# Tuning a minibinder against a beta/gamma crystallin domain protein

The target is a beta/gamma crystallin 'Greek key' domain-containing protein from Rhizobiaceae.

Target sequence: MKKTALLLSFALIASPAMAISRYNSQSMTCQSARAAIHNEGAVIFRYPSKRVPGMALYDRYVRNSRFCDGNKYAEWTRIPTKDNPSCRVLNCQNIDNLDGMILVPDNSL

Starting minibinder, 70 residues: NIIKIIYKIFIKQFFFLLKQLREAEENREPAQPPPGGYTPEDEKREIRHIKRLLIIQKIKIIFLKKLLND

Predicted complex (target, then binder):
Amino acid sequence: MKKTALLLSFALIASPAMAISRYNSQSMTCQSARAAIHNEGAVIFRYPSKRVPGMALYDRYVRNSRFCDGNKYAEWTRIPTKDNPSCRVLNCQNIDNLDGMILVPDNSL
Amino acid sequence: NIIKIIYKIFIKQFFFLLKQLREAEENREPAQPPPGGYTPEDEKREIRHIKRLLIIQKIKIIFLKKLLND
Repeated sequence: MKKTALLLSFALIASPAMAISRYNSQSMTCQSARAAIHNEGAVIFRYPSKRVPGMALYDRYVRNSRFCDGNKYAEWTRIPTKDNPSCRVLNCQNIDNLDGMILVPDNSL
Repeated sequence: NIIKIIYKIFIKQFFFLLKQLREAEENREPAQPPPGGYTPEDEKREIRHIKRLLIIQKIKIIFLKKLLND
């Protein structure tokens, strides 16, 4: 058995199988939700709508603007969590929302 | 014994991917993203990605199970 074939086999089976993590934000503390975003770079949170009974909302939340598409930047928003109904996190928003600003905010978690 | 540890890790990863797929499919119609954010089209793309990862992960698990039995 060739040593190079064995090494290539280990490299193939060691390859990561990663997808964006999904969480119910109301099952987490605000600290844990913010830590998940910080540690993973981007996550999806799901939570019930306050406005429409029976409807759930979801979005992608990010550590900073590097995790957004080129026309977007990381802007503060709020999500419900177990201990904080208004936990401050970042999501990607269109740069057009800055309405005349020269500099894009550099927000980070 | 290291092969057995890796096998268990791959099994856990496989069930993690299945959980992500089930939850993403629950978002398709009744859940809604905010306008301008993560879109339903983005969710469809992620579902396809997870399905590809599940296939790859299953192949990796079958390979390691054969090694453990041999």

The site has two parts. One is a largely nonpolar stretch of the target, running from a helix at Ile13 into a loop at Ala19, Ile20 and Ser21. The other is a strand surface bearing the positively charged Arg22 and Arg46 and the aromatic Tyr58. The binder meets them with two helices and a connecting loop.

Every structure and outcome here is computed, with no measured affinity behind it. Each variant is compared with the template, the best design so far.

## 1. Gln20 to Asp and Glu43 to Trp

The variant with Gln20 to Asp and Glu43 to Trp is predicted to be a worse binder than the template. In helix 1, Gln20 rests against target Arg22 and hydrogen bonds to its backbone. In helix 2, Glu43 forms a salt bridge with that arginine and touches target Tyr58. The variant cannot be placed reliably on the target. Disturbing two partners of one arginine may be costly, but neither substitution can be blamed alone.

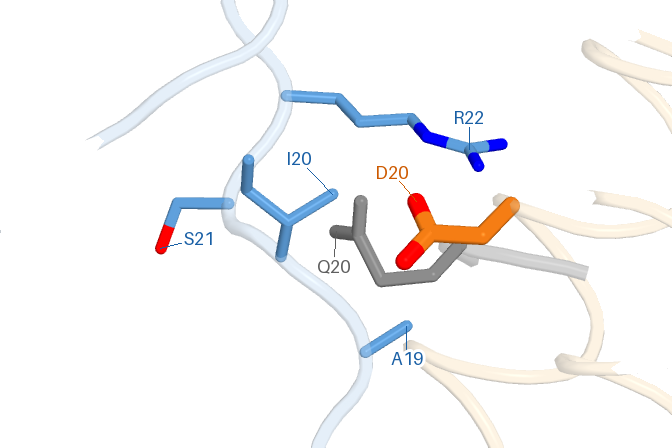
Gln20 to Asp, with the old side chain gray, the new one orange, and target Ala19 through Arg22 blue. In every panel, a dashed line is a polar contact in that particular model; the text goes by what most predictions agree on, which may be fewer bonds.

## 2. Gln32 to Leu and Ile50 to Trp

With Gln32 to Leu and Ile50 to Trp, predicted binding trails that of the template. Loop residue Gln32 has no consistent target contact at this stage, and Ile50 in helix 2 only grazes target Ala19. These sparse contacts do not explain the loss, and the variant's binding geometry is uncertain.

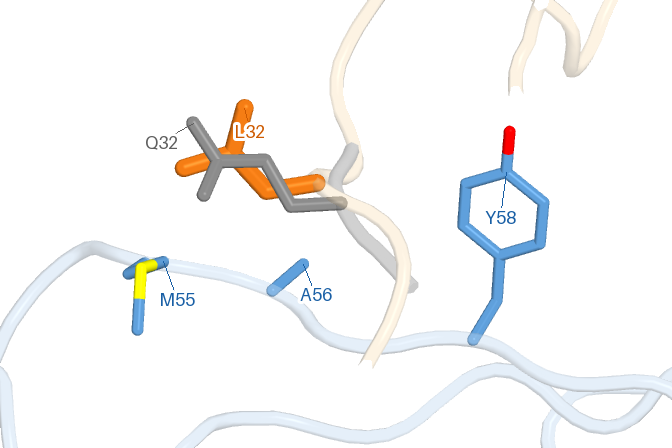
Gln32 to Leu near target Met55, Ala56 and Tyr58.

## 3. Asn27 to Met

If Asn27 is changed to Met, binding is expected to weaken. This helix 1 asparagine hydrogen bonds to target Arg46 and lies against target Tyr58. No dependable model shows where methionine goes, but its nonpolar side chain is probably a poor replacement for an oxygen that accepts a hydrogen bond from arginine. The starting design remains the template.

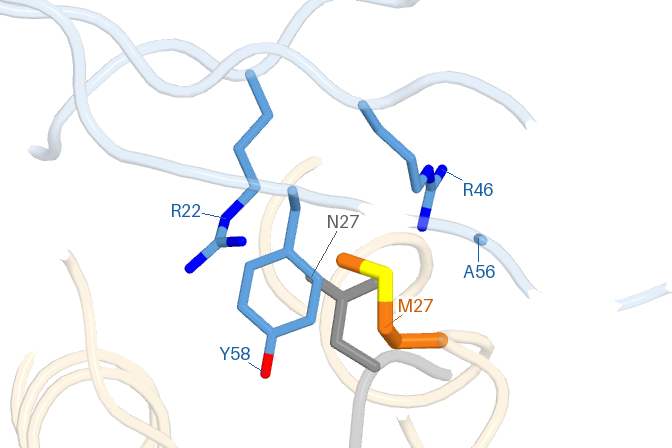
Asn27 to Met among target Arg22, Arg46, Ala56 and Tyr58.

## 4. Pro34 to Gly

The Pro34 to Gly variant performs better than the template in the predictions. Proline makes no lasting target contact from this loop position, whereas glycine forms a backbone-to-backbone hydrogen bond with target Tyr58. Nearby, binder Glu29 gains packing against target Ala56, Pro30 pairs its backbone with that alanine, and the Gly36 backbone bonds to target Asp59.

Proline restricts the backbone and lacks an amide hydrogen. Glycine supplies both flexibility and that hydrogen, which plausibly lets the loop settle along the target strand. Gly34 is carried forward.

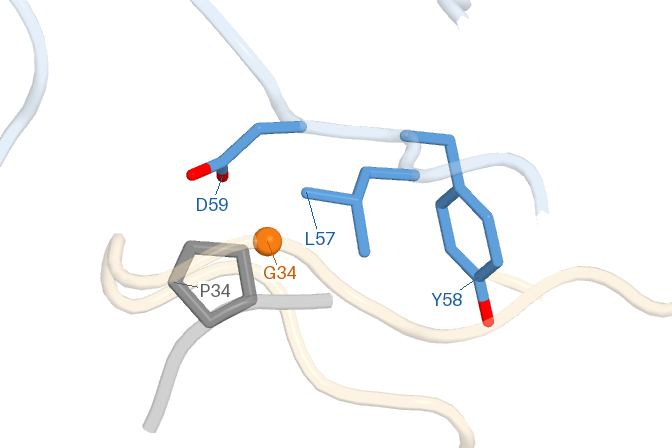
Pro34 to Gly beside target Leu57, Tyr58 and Asp59.

## 5. Ala24 to Ile

With Ala24 to Ile, the design likely ranks below the template in computed binding. Both side chains reach target Arg22 from helix 1. Binder Asn27 adds contacts with target Arg46, while target Ala56 gains binder Ala31 as a partner and loses Glu29. The contacts give no clear reason for the decline, though beta-branched isoleucine generally suits a helix less well than alanine.

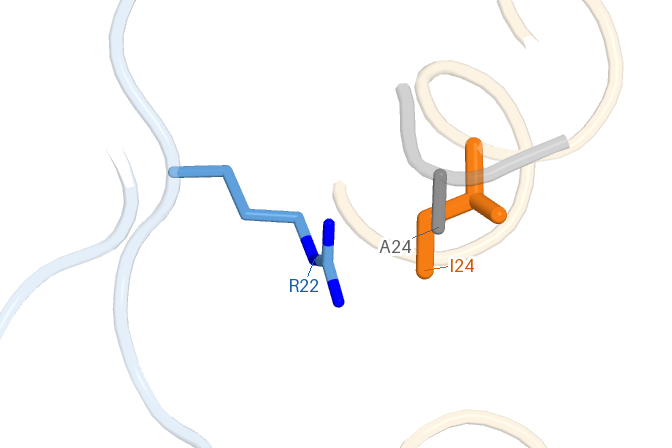
Ala24 to Ile next to target Arg22.

## 6. Glu43 to Asp

For Glu43 to Asp, predicted affinity is compromised. Glutamate pairs with target Arg22 and leans on target Tyr58. Aspartate keeps the charge on a side chain one carbon shorter, but the variant yields no trustworthy complex. A negative charge alone appears insufficient here, and the precise cause remains open.

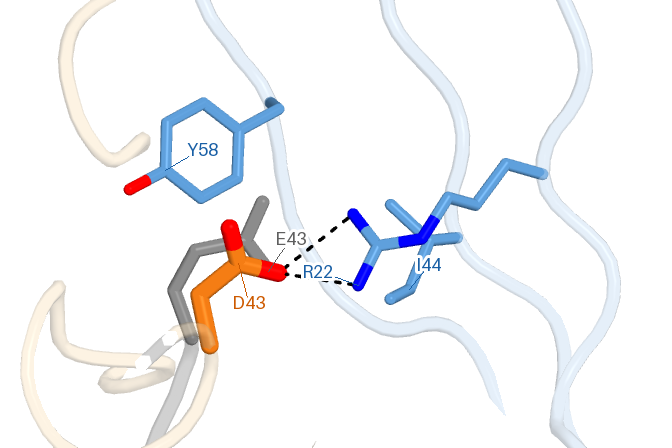
Glu43 to Asp near target Arg22, Ile44 and Tyr58.

## 7. Gln32 to Lys and Glu43 to Pro

Combining Gln32 to Lys with Glu43 to Pro gives a far worse predicted binder than the template. In the current template, Gln32 touches target Met55 and pairs its backbone with target Ala56 and Tyr58, while Glu43 holds its salt bridge. The variant's contacts are unresolved. Proline cannot form that bridge and may distort helix 2, and lysine adds positive charge near an arginine-bearing surface. Either could contribute.

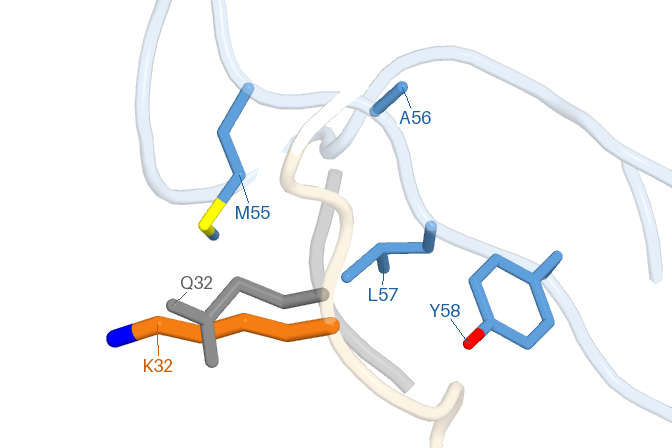
Gln32 to Lys alongside target Met55 through Tyr58.

## 8. Gln20 to Met and Glu29 to Lys

Modelled binding with Gln20 to Met and Glu29 to Lys falls short of the template's. Gln20 contacts target Ser21 and the backbone of target Arg22, and Glu29, late in helix 1, meets target Ala56. Methionine gives up the hydrogen-bonding amide and lysine reverses a charge. Their effects cannot be separated, and no reliable structure emerges.

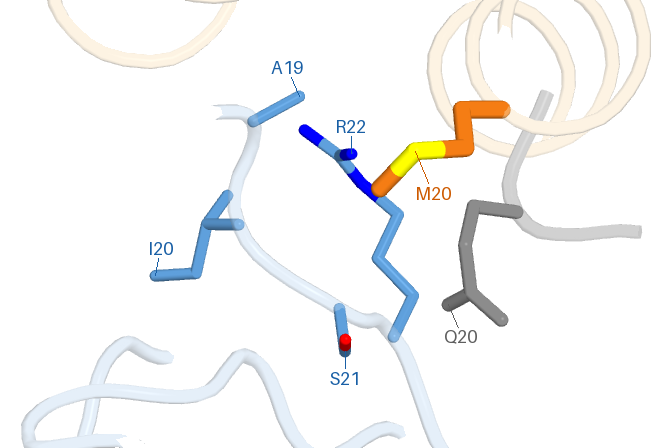
Gln20 to Met beside target Ala19 through Arg22.

## 9. Phe10 to Met

If Phe10 is changed to Met, binding is expected to stay about the same. Phenylalanine in helix 1 sits against target Ile13, whereas methionine only brushes target Leu12 and Ile13. Binder Ala31 gains contact with target Ala56, but Ala24 parts from target Arg22 and Lys60 loses its hydrogen bond to target Ser15. The aromatic ring seems dispensable, although the template keeps it.

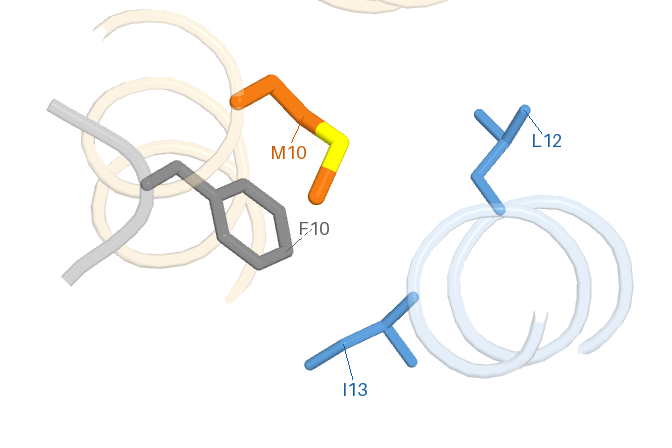
Phe10 to Met by target Leu12 and Ile13.

## 10. Gly36 to His

The Gly36 to His variant is predicted to perform worse than the template. This loop glycine hydrogen bonds through its backbone to target Asp59, and with histidine the binder's placement becomes uncertain. The loop may need a backbone shape that favors glycine, or it may lack room for a ring.

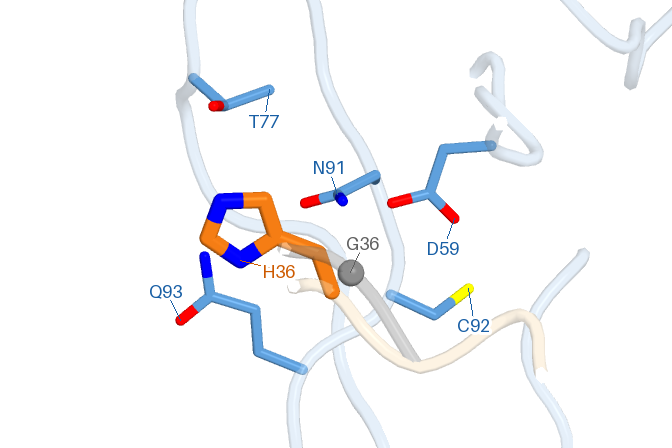
Gly36 to His near target Asp59, Thr77, Asn91, Cys92 and Gln93.

## 11. Glu26 to Ser and Leu64 to Gly

With Glu26 to Ser and Leu64 to Gly, the design likely ranks alongside the template in predicted binding. Glu26 in helix 1 has no persistent target partner, and serine only skims target Arg46. Position 64 in helix 2 stays unengaged either way. Binder Lys60 again loses its bond to target Ser15, suggesting that this bond matters little. Neither substitution is kept.

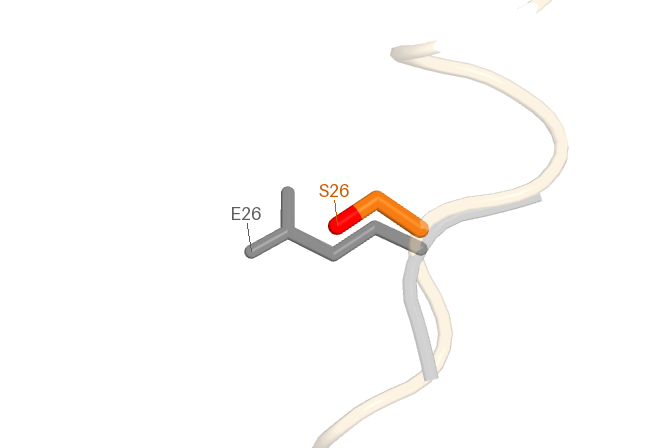
Glu26 to Ser, with no target residue close enough to draw.

## 12. Glu23 to Lys

For Glu23 to Lys, computed affinity is improved. Glutamate in helix 1 makes only marginal contact with target Arg22. Lysine lies against that residue and hydrogen bonds to its backbone. Charge alone would argue against this substitution, but lysine's long chain offers packing surface and its amine can donate to a backbone carbonyl, which may explain the gain. Lys23 joins the template.

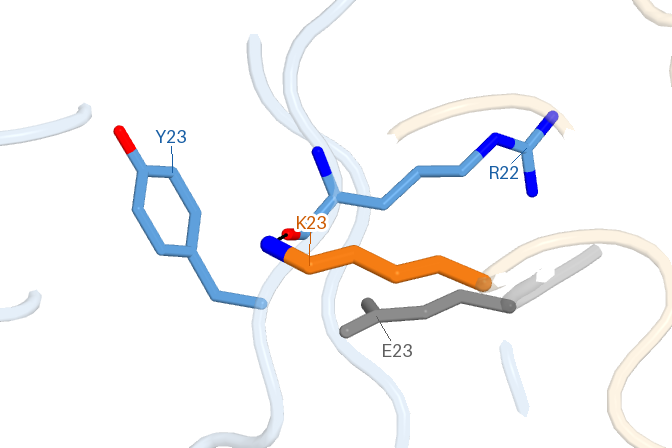
Glu23 to Lys beside target Arg22 and Tyr23.

## 13. Phe16 to Trp and Pro30 to Asn

The variant with Phe16 to Trp and Pro30 to Asn is predicted to be a far better binder than the template. In helix 1, Phe16 hardly reaches target Ala19 and Ser21, while the larger tryptophan settles against both. At the helix's end, Pro30 touches target Met55 and pairs its backbone with target Ala56. Asparagine instead hydrogen bonds to target Arg46.

Binder Asn27 also gains packing with target Tyr58, while Glu29 leaves target Ala56 and Glu46 leaves target Ile20. Fuller packing and a new polar partner for arginine could both help, so neither substitution gets sole credit. Both are carried forward.

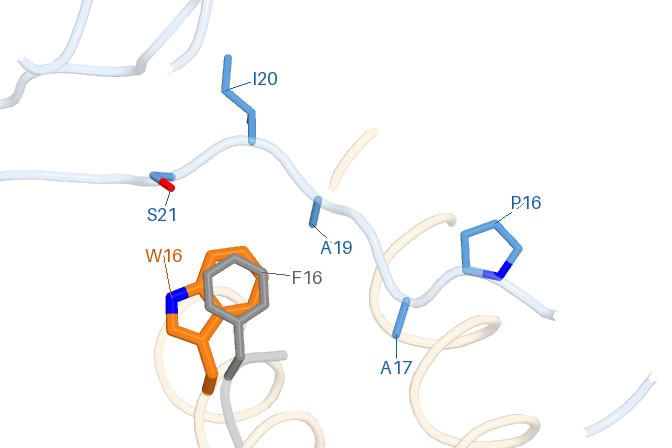
Phe16 to Trp near target Pro16, Ala17, Ala19, Ile20 and Ser21.

## 14. Pro35 to Ala

Predicted binding by the Pro35 to Ala variant resembles that of the template. The loop proline lightly touches target Tyr47 and Asp59, and alanine retains only the faint Asp59 contact. Binder Lys60 gains a hydrogen bond to the backbone of target Leu12. The proline ring appears to contribute little, and the template is unchanged.

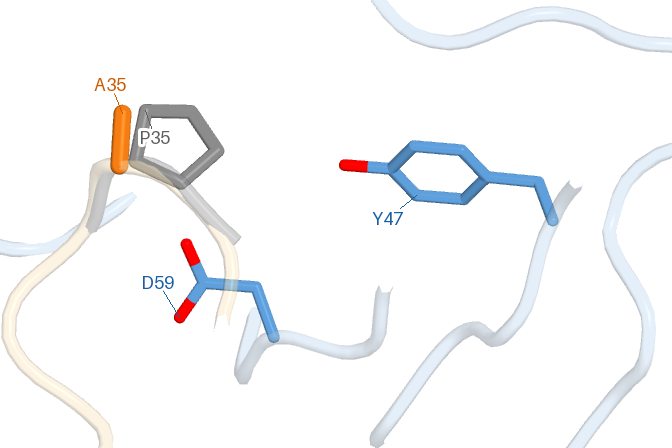
Pro35 to Ala by target Tyr47 and Asp59.

## 15. Gln20 to Asn

If Gln20 is changed to Asn, modelled binding holds roughly steady. Glutamine bonds to the backbone of target Arg22. The shorter asparagine bonds to the backbone of target Ile20 while also touching and hydrogen bonding to Arg22. Binder Glu46 regains packing with target Ile20. Either amide apparently serves, and Gln20 stays.

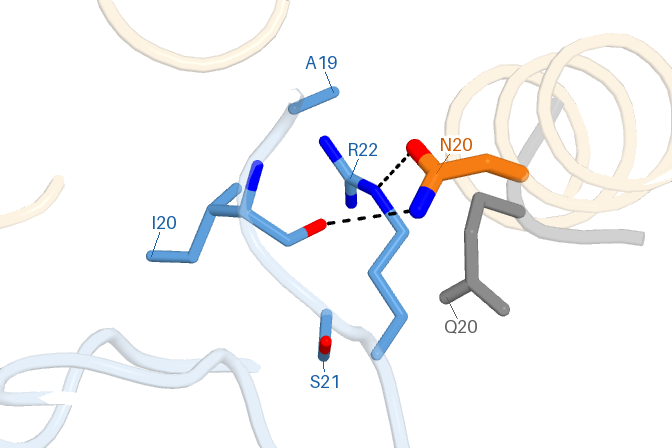
Gln20 to Asn alongside target Ala19 through Arg22.

## 16. Asn27 to Asp

The Asn27 to Asp variant performs on par with the template in the predictions. Aspartate keeps the contact with target Tyr58 and replaces the hydrogen bond to target Arg46 with salt bridges to both Arg22 and Arg46. Binder Glu46 re-engages target Ile20, but Asn30 loses its bond to target Arg46. That loss, or the cost of stripping water from a charge, may offset the bridges. Asn27 is retained.

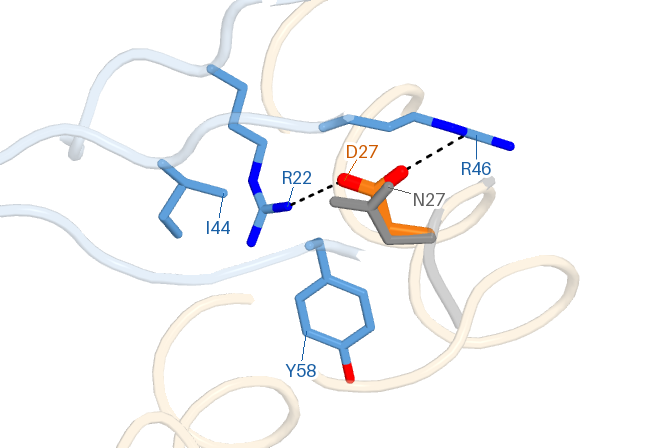
Asn27 to Asp among target Arg22, Ile44, Arg46 and Tyr58.

## 17. Asn30 to Glu

With Asn30 to Glu, the design likely ranks level with the template in computed binding. A hydrogen bond to target Arg46 becomes a salt bridge. A neutral oxygen acceptor seems sufficient here, and the template keeps Asn30.

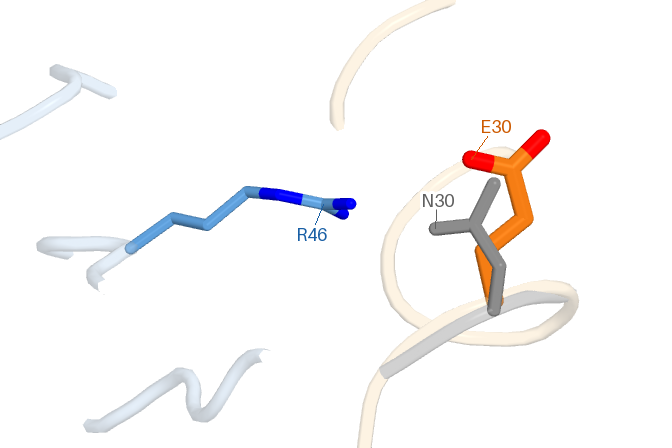
Asn30 to Glu next to target Arg46.

## 18. Glu43 to Asn

For Glu43 to Asn, predicted affinity is essentially unaltered. Asparagine trades the salt bridge with target Arg22 for a hydrogen bond and still touches target Tyr58. Binder Tyr38 adds a hydrogen bond to that arginine, and Glu46 meets target Ile20, perhaps compensating. Asparagine is about as short as aspartate, so length alone cannot explain variant 6. Glu43 stays.

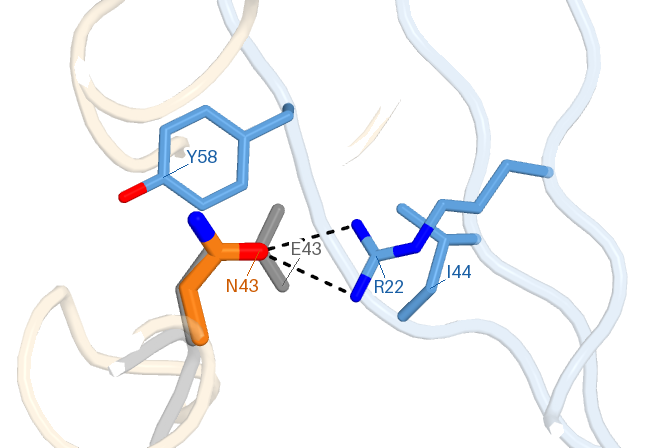
Glu43 to Asn beside target Arg22, Ile44 and Tyr58.

## What the target wants from a binder

The best design carries Phe16 to Trp, Glu23 to Lys, Pro30 to Asn and Pro34 to Gly. Its predicted binding is far better than the starting design's, and its interface is modelled with confidence.

Best design: NIIKIIYKIFIKQFFWLLKQLRKAEENRENAQPGPGGYTPEDEKREIRHIKRLLIIQKIKIIFLKKLLND

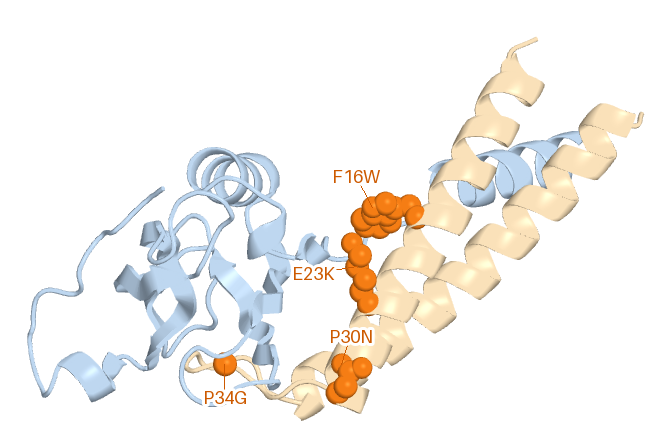
The whole final complex, with the target pale blue, the binder pale orange and the substituted side chains as orange spheres.

The predictions favor a binder loop that hydrogen bonds through its backbone along target Ala56 to Asp59, using Gln32 and glycines at 34 and 36. Binder Tyr38, never varied, covers target Ile44 and Tyr58 through Arg60.

Around target Arg22, they favor an amide at binder position 20, lysine at 23, a small alanine at 24, and glutamate or asparagine at 43. Target Arg46 is well served by oxygen acceptors at binder positions 27 and 30, where a negative charge brings no clear gain.

Along the target's nonpolar stretch, the favored design places Trp16 against target Ala19 and Ser21, although its benefit is seen only together with Asn30. Binder position 10 accepts phenylalanine or methionine, and the unvaried His49, Leu53, Lys60 and Phe63 extend the contact from helix 2.

The predictions disfavor binder Ile24, Met27, Pro34, His36 and Asp43. Tryptophan or proline at 43 and aspartate or methionine at 20 are also suspect, though each appears only alongside a second substitution.